# Mutating a minibinder against an Escherichia coli transcriptional regulator

Target sequence: MRGEGGVPEEQYWLLIEISSIHSEKVINALRDYMVFGGRRKDVCKRYGVSQSYFSCSLKRFLYIHQVVGRLVFFYMSEKDIPYAE

Starting binder, 76 residues: SMEKEVKEVTKLAEEVIKLAEKVLKAKGLDKLYEEVKFNIEANLEVAKEDDEEWRKLVLKNLKGLRKDVKRFAKEN

The site on this transcriptional regulator is largely helical. It runs from the target's Lys59 and Leu62, past polar His65 and Gln66, to Arg70 and hydrophobic Phe73, and the binder meets it mainly with helices 2 and 3. All structures and outcomes here are model predictions, untested by experiment.

## Leu24Phe

With Leu24Phe, the binder is predicted to perform like the starting design. Either side chain rests against target Phe73 from helix 1, so the ring appears to add little. Leucine stays.

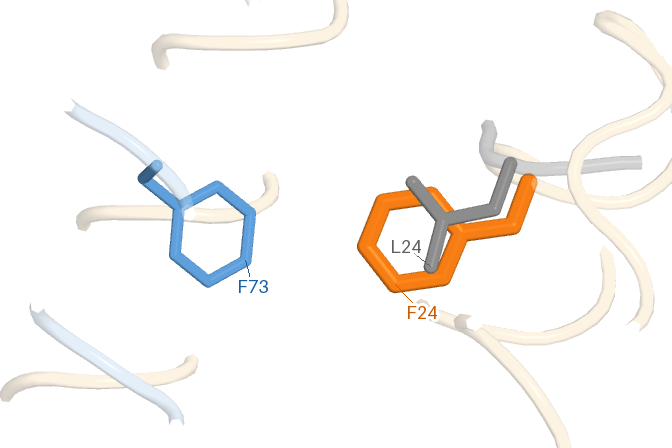
Leu24Phe beside target Phe73, with the old side chain gray, the new one orange and target residues blue, as in all close-ups. In every panel, a dashed line is a polar contact in that particular model; the description keeps to bonds found in a majority of the models.

## Asp51Ser

Asp51Ser leaves predicted potency about the same. The loop aspartate forms a salt bridge with target Lys59, whereas serine has no lasting contact. The bridge seems dispensable, but the mutation is not kept.

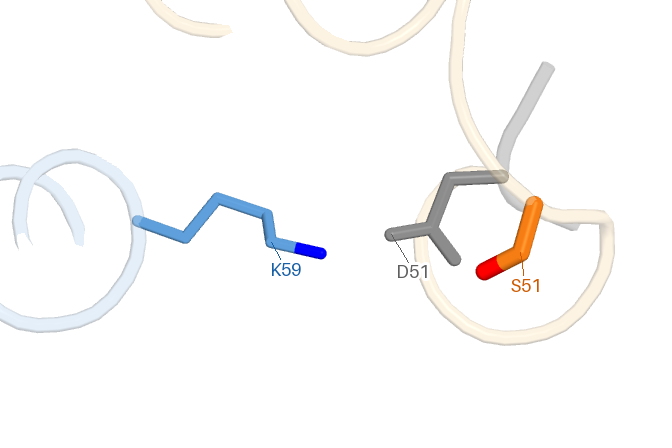
Asp51Ser with target Lys59.

## Phe38Val + Asn43Thr

Introducing Phe38Val + Asn43Thr maintains predicted affinity. On helix 2, valine gives up the ring's contacts with target Gly6, Val7 and His65, while threonine touches target Gln66 without asparagine's hydrogen bond. The contacts do not explain why these losses are tolerated. Neither mutation is kept.

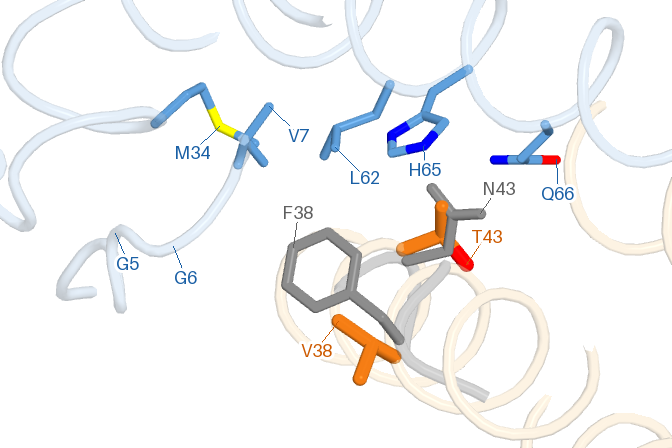
Phe38Val + Asn43Thr with target Gly6, Val7, His65 and Gln66.

## Glu35Arg + Trp54Phe

The Glu35Arg + Trp54Phe variant is computed to match the starting design. On helix 2, arginine trades a hydrogen bond to target Gln11 for contact with target Pro8. On helix 3, phenylalanine covers target Lys59 and Leu62 as tryptophan does. The starting design remains the best so far.

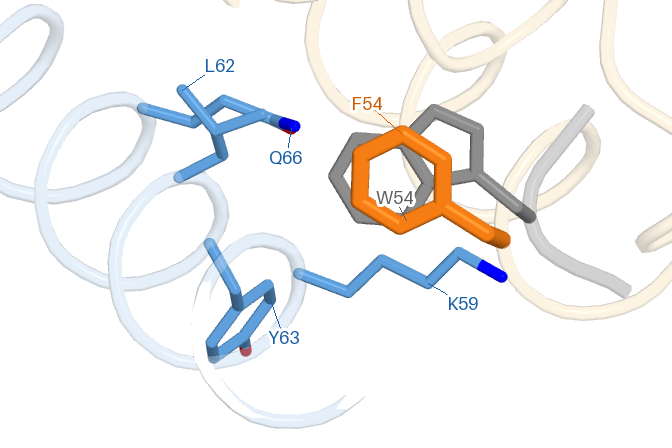
Trp54Phe with target Lys59 and Leu62.

## Glu35Gln + Trp54Tyr

Glu35Gln + Trp54Tyr makes the binder more potent in the prediction. Gln35 keeps the hydrogen bond to target Gln11 and adds one to target His65, plausibly helped by an amide's ability to both donate and accept. Tyr54 retains target Lys59 but leaves target Leu62, whose backbone now hydrogen-bonds to binder Asn39. Either mutation could be responsible, and both are carried forward.

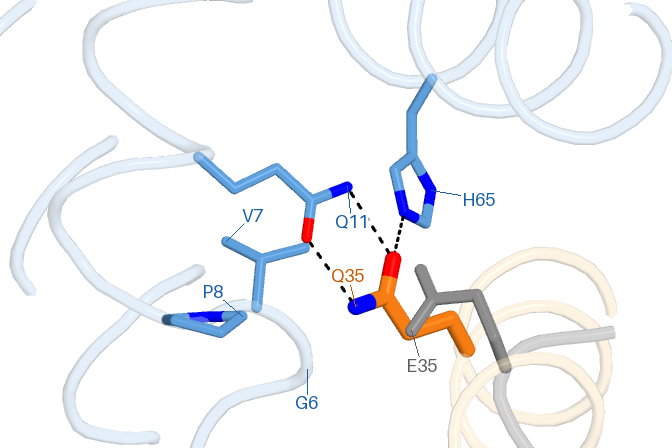
Glu35Gln with target Gln11 and His65.

## Asn39Val

Introducing Asn39Val sharply lowers predicted affinity. From helix 2, asparagine hydrogen-bonds to target His65 and the backbone of target Leu62. Valine still touches target His65 and Gln66 but can make neither bond, and binder Gln35 also loses its bond to that histidine. Polar groups left without partners probably explain the cost, and asparagine stays.

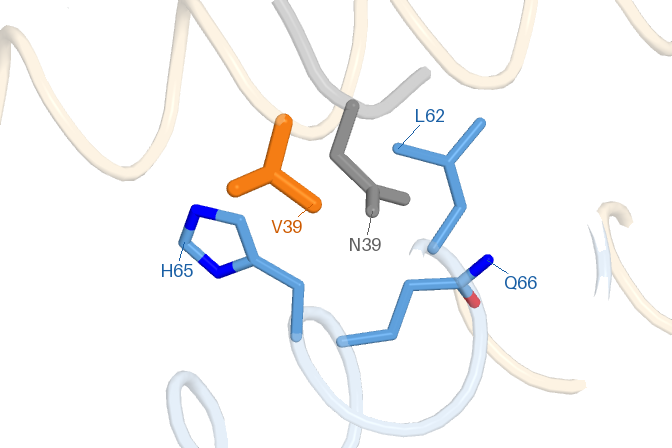
Asn39Val with target Leu62, His65 and Gln66.

## Phe38Leu + Leu62Ile

The Phe38Leu + Leu62Ile variant is predicted to fall far short of the best design so far. Binder Phe38 lies against target Arg2, Gly5, Gly6 and Met34, while leucine only grazes Gly6. The binder's own position 62 has no stable target contact either way. The binder shifts, and its Asn39 loses the bond to the target backbone. Because valine at 38 is tolerated in an earlier pair, ring loss alone is an uncertain explanation. Both mutations are dropped.

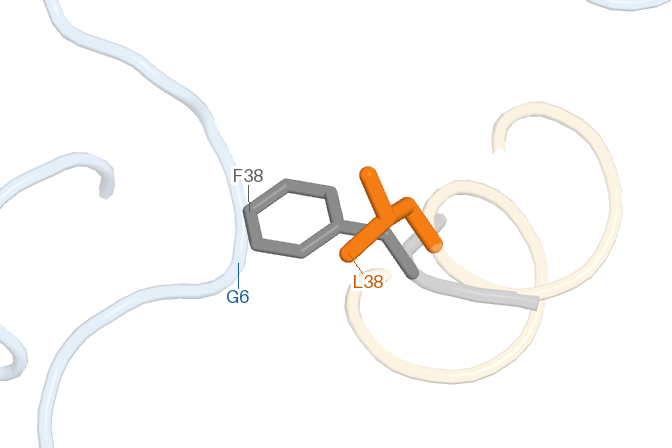
Phe38Leu with target Gly6, the old binder superimposed on the new pose.

## Asn43Gln

Asn43Gln increases the binder's predicted potency. Both amides contact target Leu62, but with the longer one, binder Glu45 and Val46 gain contact with target Arg40. The extra methylene may let helix 2 seat better. Gln43 is carried forward.

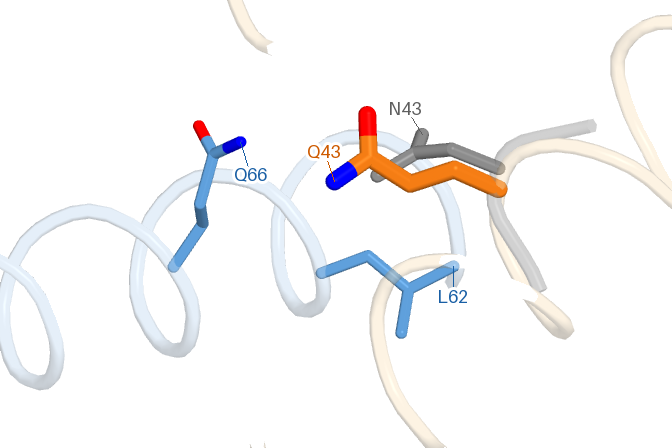
Asn43Gln with target Leu62 and Gln66.

## Leu32Val + Val69Met

Introducing Leu32Val + Val69Met reduces computed affinity. Leu32 on helix 2 reaches target Val72 and Phe73, which the shorter valine cannot. On helix 3, Met69 meets target Phe73 just as valine does. Lost hydrophobic coverage is a likely cause, although the mutations are not separated. Neither is kept.

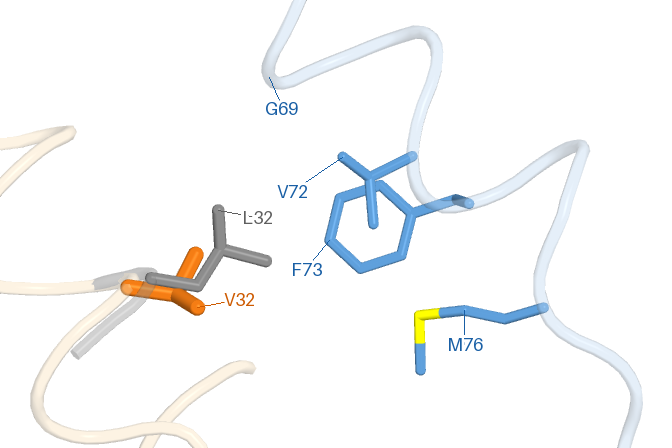
Leu32Val with target Val72, Phe73 and Met76.

## Tyr54Glu + Asp68Gln

With Tyr54Glu + Asp68Gln, the binder is predicted to perform far worse than the best design so far. Glu54 replaces ring contact with a salt bridge to target Lys59. On helix 3, Gln68 touches target Arg70, Phe73 and Phe74 but lacks aspartate's salt bridge to the arginine. The new charge pair seems not to repay the lost ring, the lost bridge or both, and the variant is set aside.

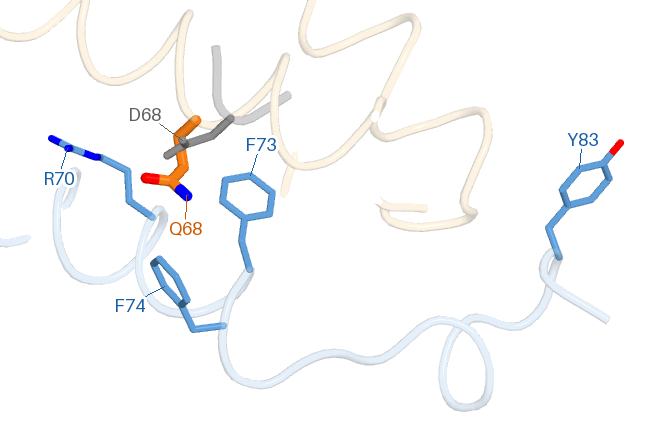
Asp68Gln with target Arg70, Phe73 and Phe74.

## Phe72Leu + Glu75Phe

Phe72Leu + Glu75Phe leaves the binder neither more nor less potent in the model. Late in helix 3, Leu72 holds target Phe73 but loses target Met76. Glu75 only brushes target Ile81, and phenylalanine only brushes it and target Tyr83, probably burying little surface. Neither mutation is adopted.

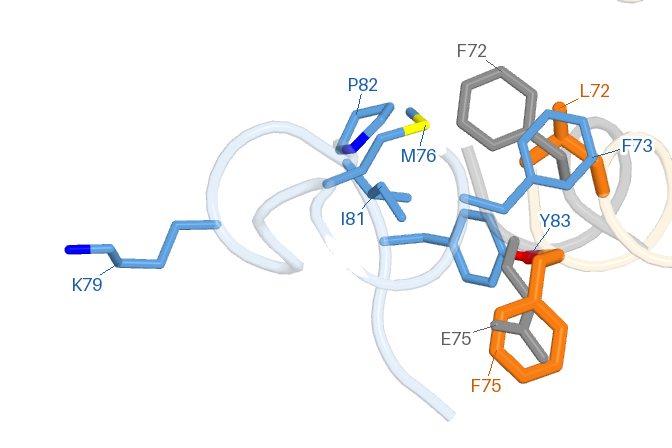
Phe72Leu + Glu75Phe with target Phe73, Met76, Ile81 and Tyr83.

## Gln35Glu + Asp50Ser

Introducing Gln35Glu + Asp50Ser greatly lowers predicted affinity. Glu35 preserves the hydrogen bonds to target Gln11 and His65, though it adds a charge. Ser50, in the loop, forfeits aspartate's salt bridge to target Lys59, and binder Phe38 and Ala42 lose target Tyr33. The missing bridge is a plausible cause, but the added charge may contribute. Both mutations are discarded.

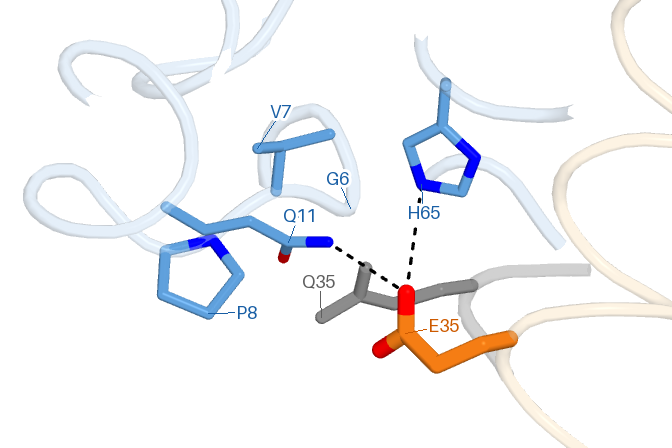
Gln35Glu with target Gln11 and His65.

## Asn39Asp + Tyr54Ile

The Asn39Asp + Tyr54Ile variant is computed to trail the best design so far by a wide margin. Aspartate cannot donate a hydrogen bond to the backbone of target Leu62, and it loses the bond to target His65 too. Ile54 contacts target Leu58 as well as Lys59, but the whole binder shifts. This agrees with Asn39Val in suggesting a need for the amide, though isoleucine may share the blame. Neither is kept.

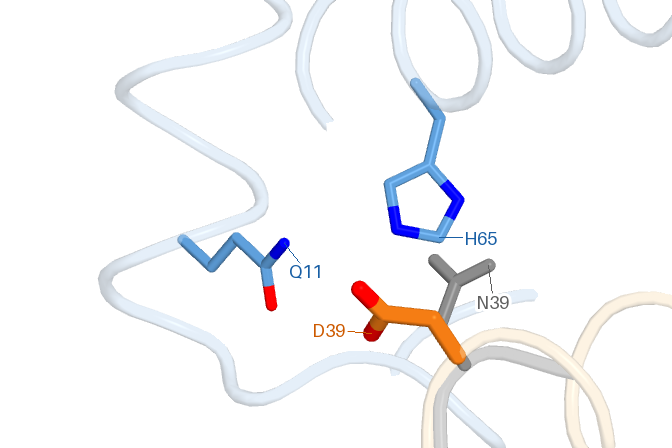
Asn39Asp with target Gln11 and His65, the old binder superimposed on the new pose.

## Leu57Gln + Arg71Tyr

Leu57Gln + Arg71Tyr renders the binder more potent in the prediction. Both sit on helix 3, where position 57 has no persistent target contact before or after. Arg71 only skims target Ile81 and Pro82, whereas tyrosine settles against target Phe74, and binder Leu65 gains target Arg70 and Phe73. The aromatic pairing is the more visible explanation, but it is not isolated. Both mutations are carried forward.

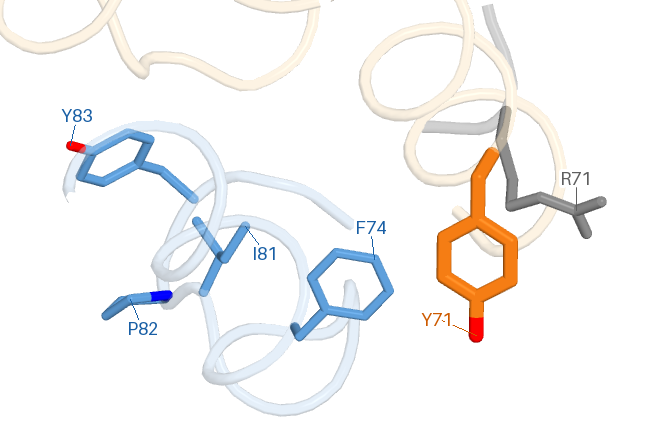
Arg71Tyr with target Phe74, Ile81 and Pro82.

## Asn76Gln

Introducing Asn76Gln leaves expected affinity about where it was. The binder's terminal residue still touches target Glu78 but no longer hydrogen-bonds to its backbone. A bond at a chain end may be worth little. Asparagine stays.

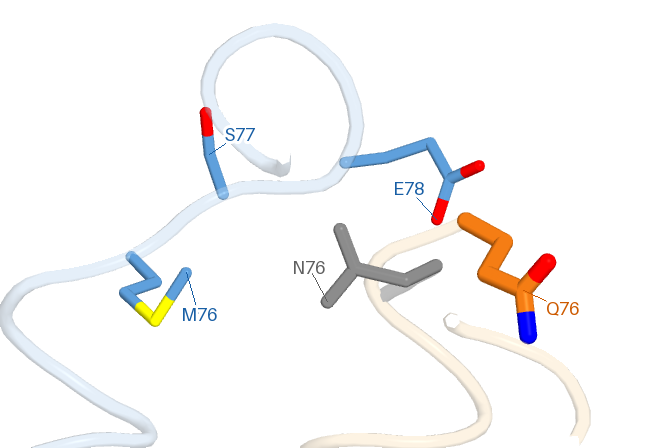
Asn76Gln with target Met76, Ser77 and Glu78.

## Lys27Asp + Tyr54Ser

With Lys27Asp + Tyr54Ser, the binder is predicted to underperform the best design so far. Lys27 on helix 1 is in faint contact with target Glu78, and aspartate loses even that. Ser54 hydrogen-bonds to target Lys59 where tyrosine lay against it. Covering the lysine's hydrocarbon stem may matter more than bonding to its tip, though the charge reversal could also cost. Neither is kept.

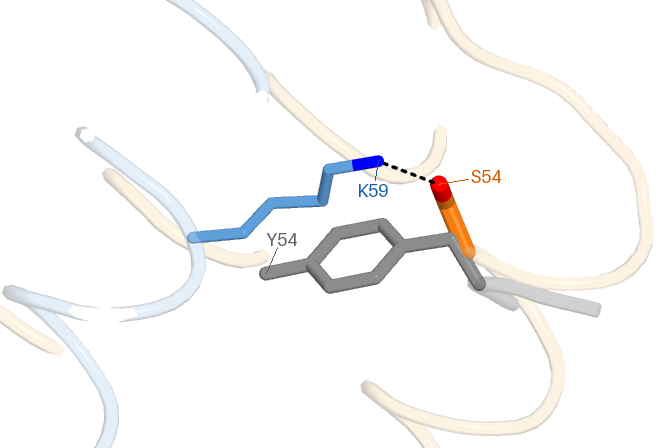
Tyr54Ser with target Lys59.

## Gln43Asn + Tyr54Trp

Gln43Asn + Tyr54Trp makes the binder much less potent in the model. Both are returns to starting residues. Asn43 hardly reaches target Leu62, Trp54 still lies against target Lys59, and binder Tyr71 loses target Phe74. The result fits the earlier gain from Gln43, but tryptophan may add to the loss. Both mutations are dropped.

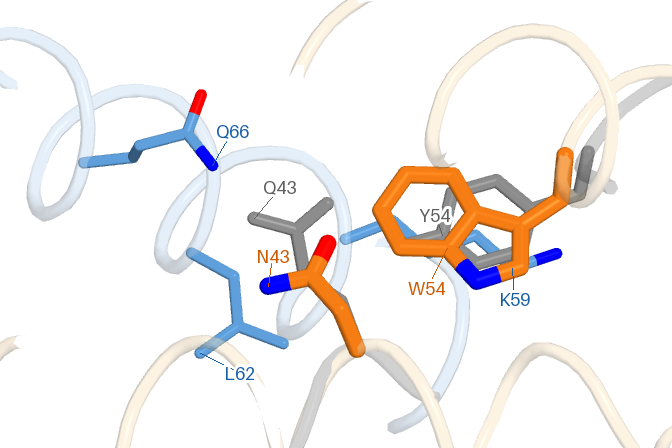
Gln43Asn + Tyr54Trp with target Lys59, Leu62 and Gln66.

## The resulting design

The overall best carries Glu35Gln + Asn43Gln + Trp54Tyr + Leu57Gln + Arg71Tyr. It is predicted to bind far better than the start, with a confidently modelled interface.

Final sequence: SMEKEVKEVTKLAEEVIKLAEKVLKAKGLDKLYEQVKFNIEAQLEVAKEDDEEYRKQVLKNLKGLRKDVKYFAKEN

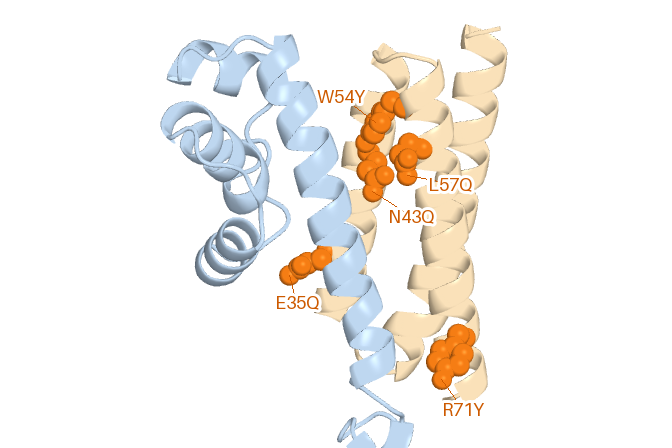
The final complex, with the target pale blue, the binder pale orange and side chains that differ from the start as orange spheres.

## What this target wants from a binder

The predictions favor neutral amides along binder helix 2. Asn39 bonds to target His65 and the Leu62 backbone, and Gln43 rests against target Leu62. These have the clearest support, from single mutations. Gln35, bridging target Gln11 and His65, is supported only in pairs, as are the preferences that follow.

Around target Lys59, the model favors Tyr54 for surface contact and Asp50 for charge. Binder Asp68 supplies a similar charge partner for target Arg70. Target Phe73 suits a hydrophobic cluster of binder Leu24, Leu32, Leu65, Val69 and Phe72, with Tyr71 against neighboring target Phe74.

The predictions argue against replacing binder Asn39 with valine or aspartate, shortening Gln43 to asparagine, shortening Leu32, or removing the acids at 50 and 68. Every variant without an aromatic residue at 54 also fares worse, although each carries another mutation. Binder Phe38 is safest retained, while positions 51, 75 and 76 appear tolerant of the changes tried.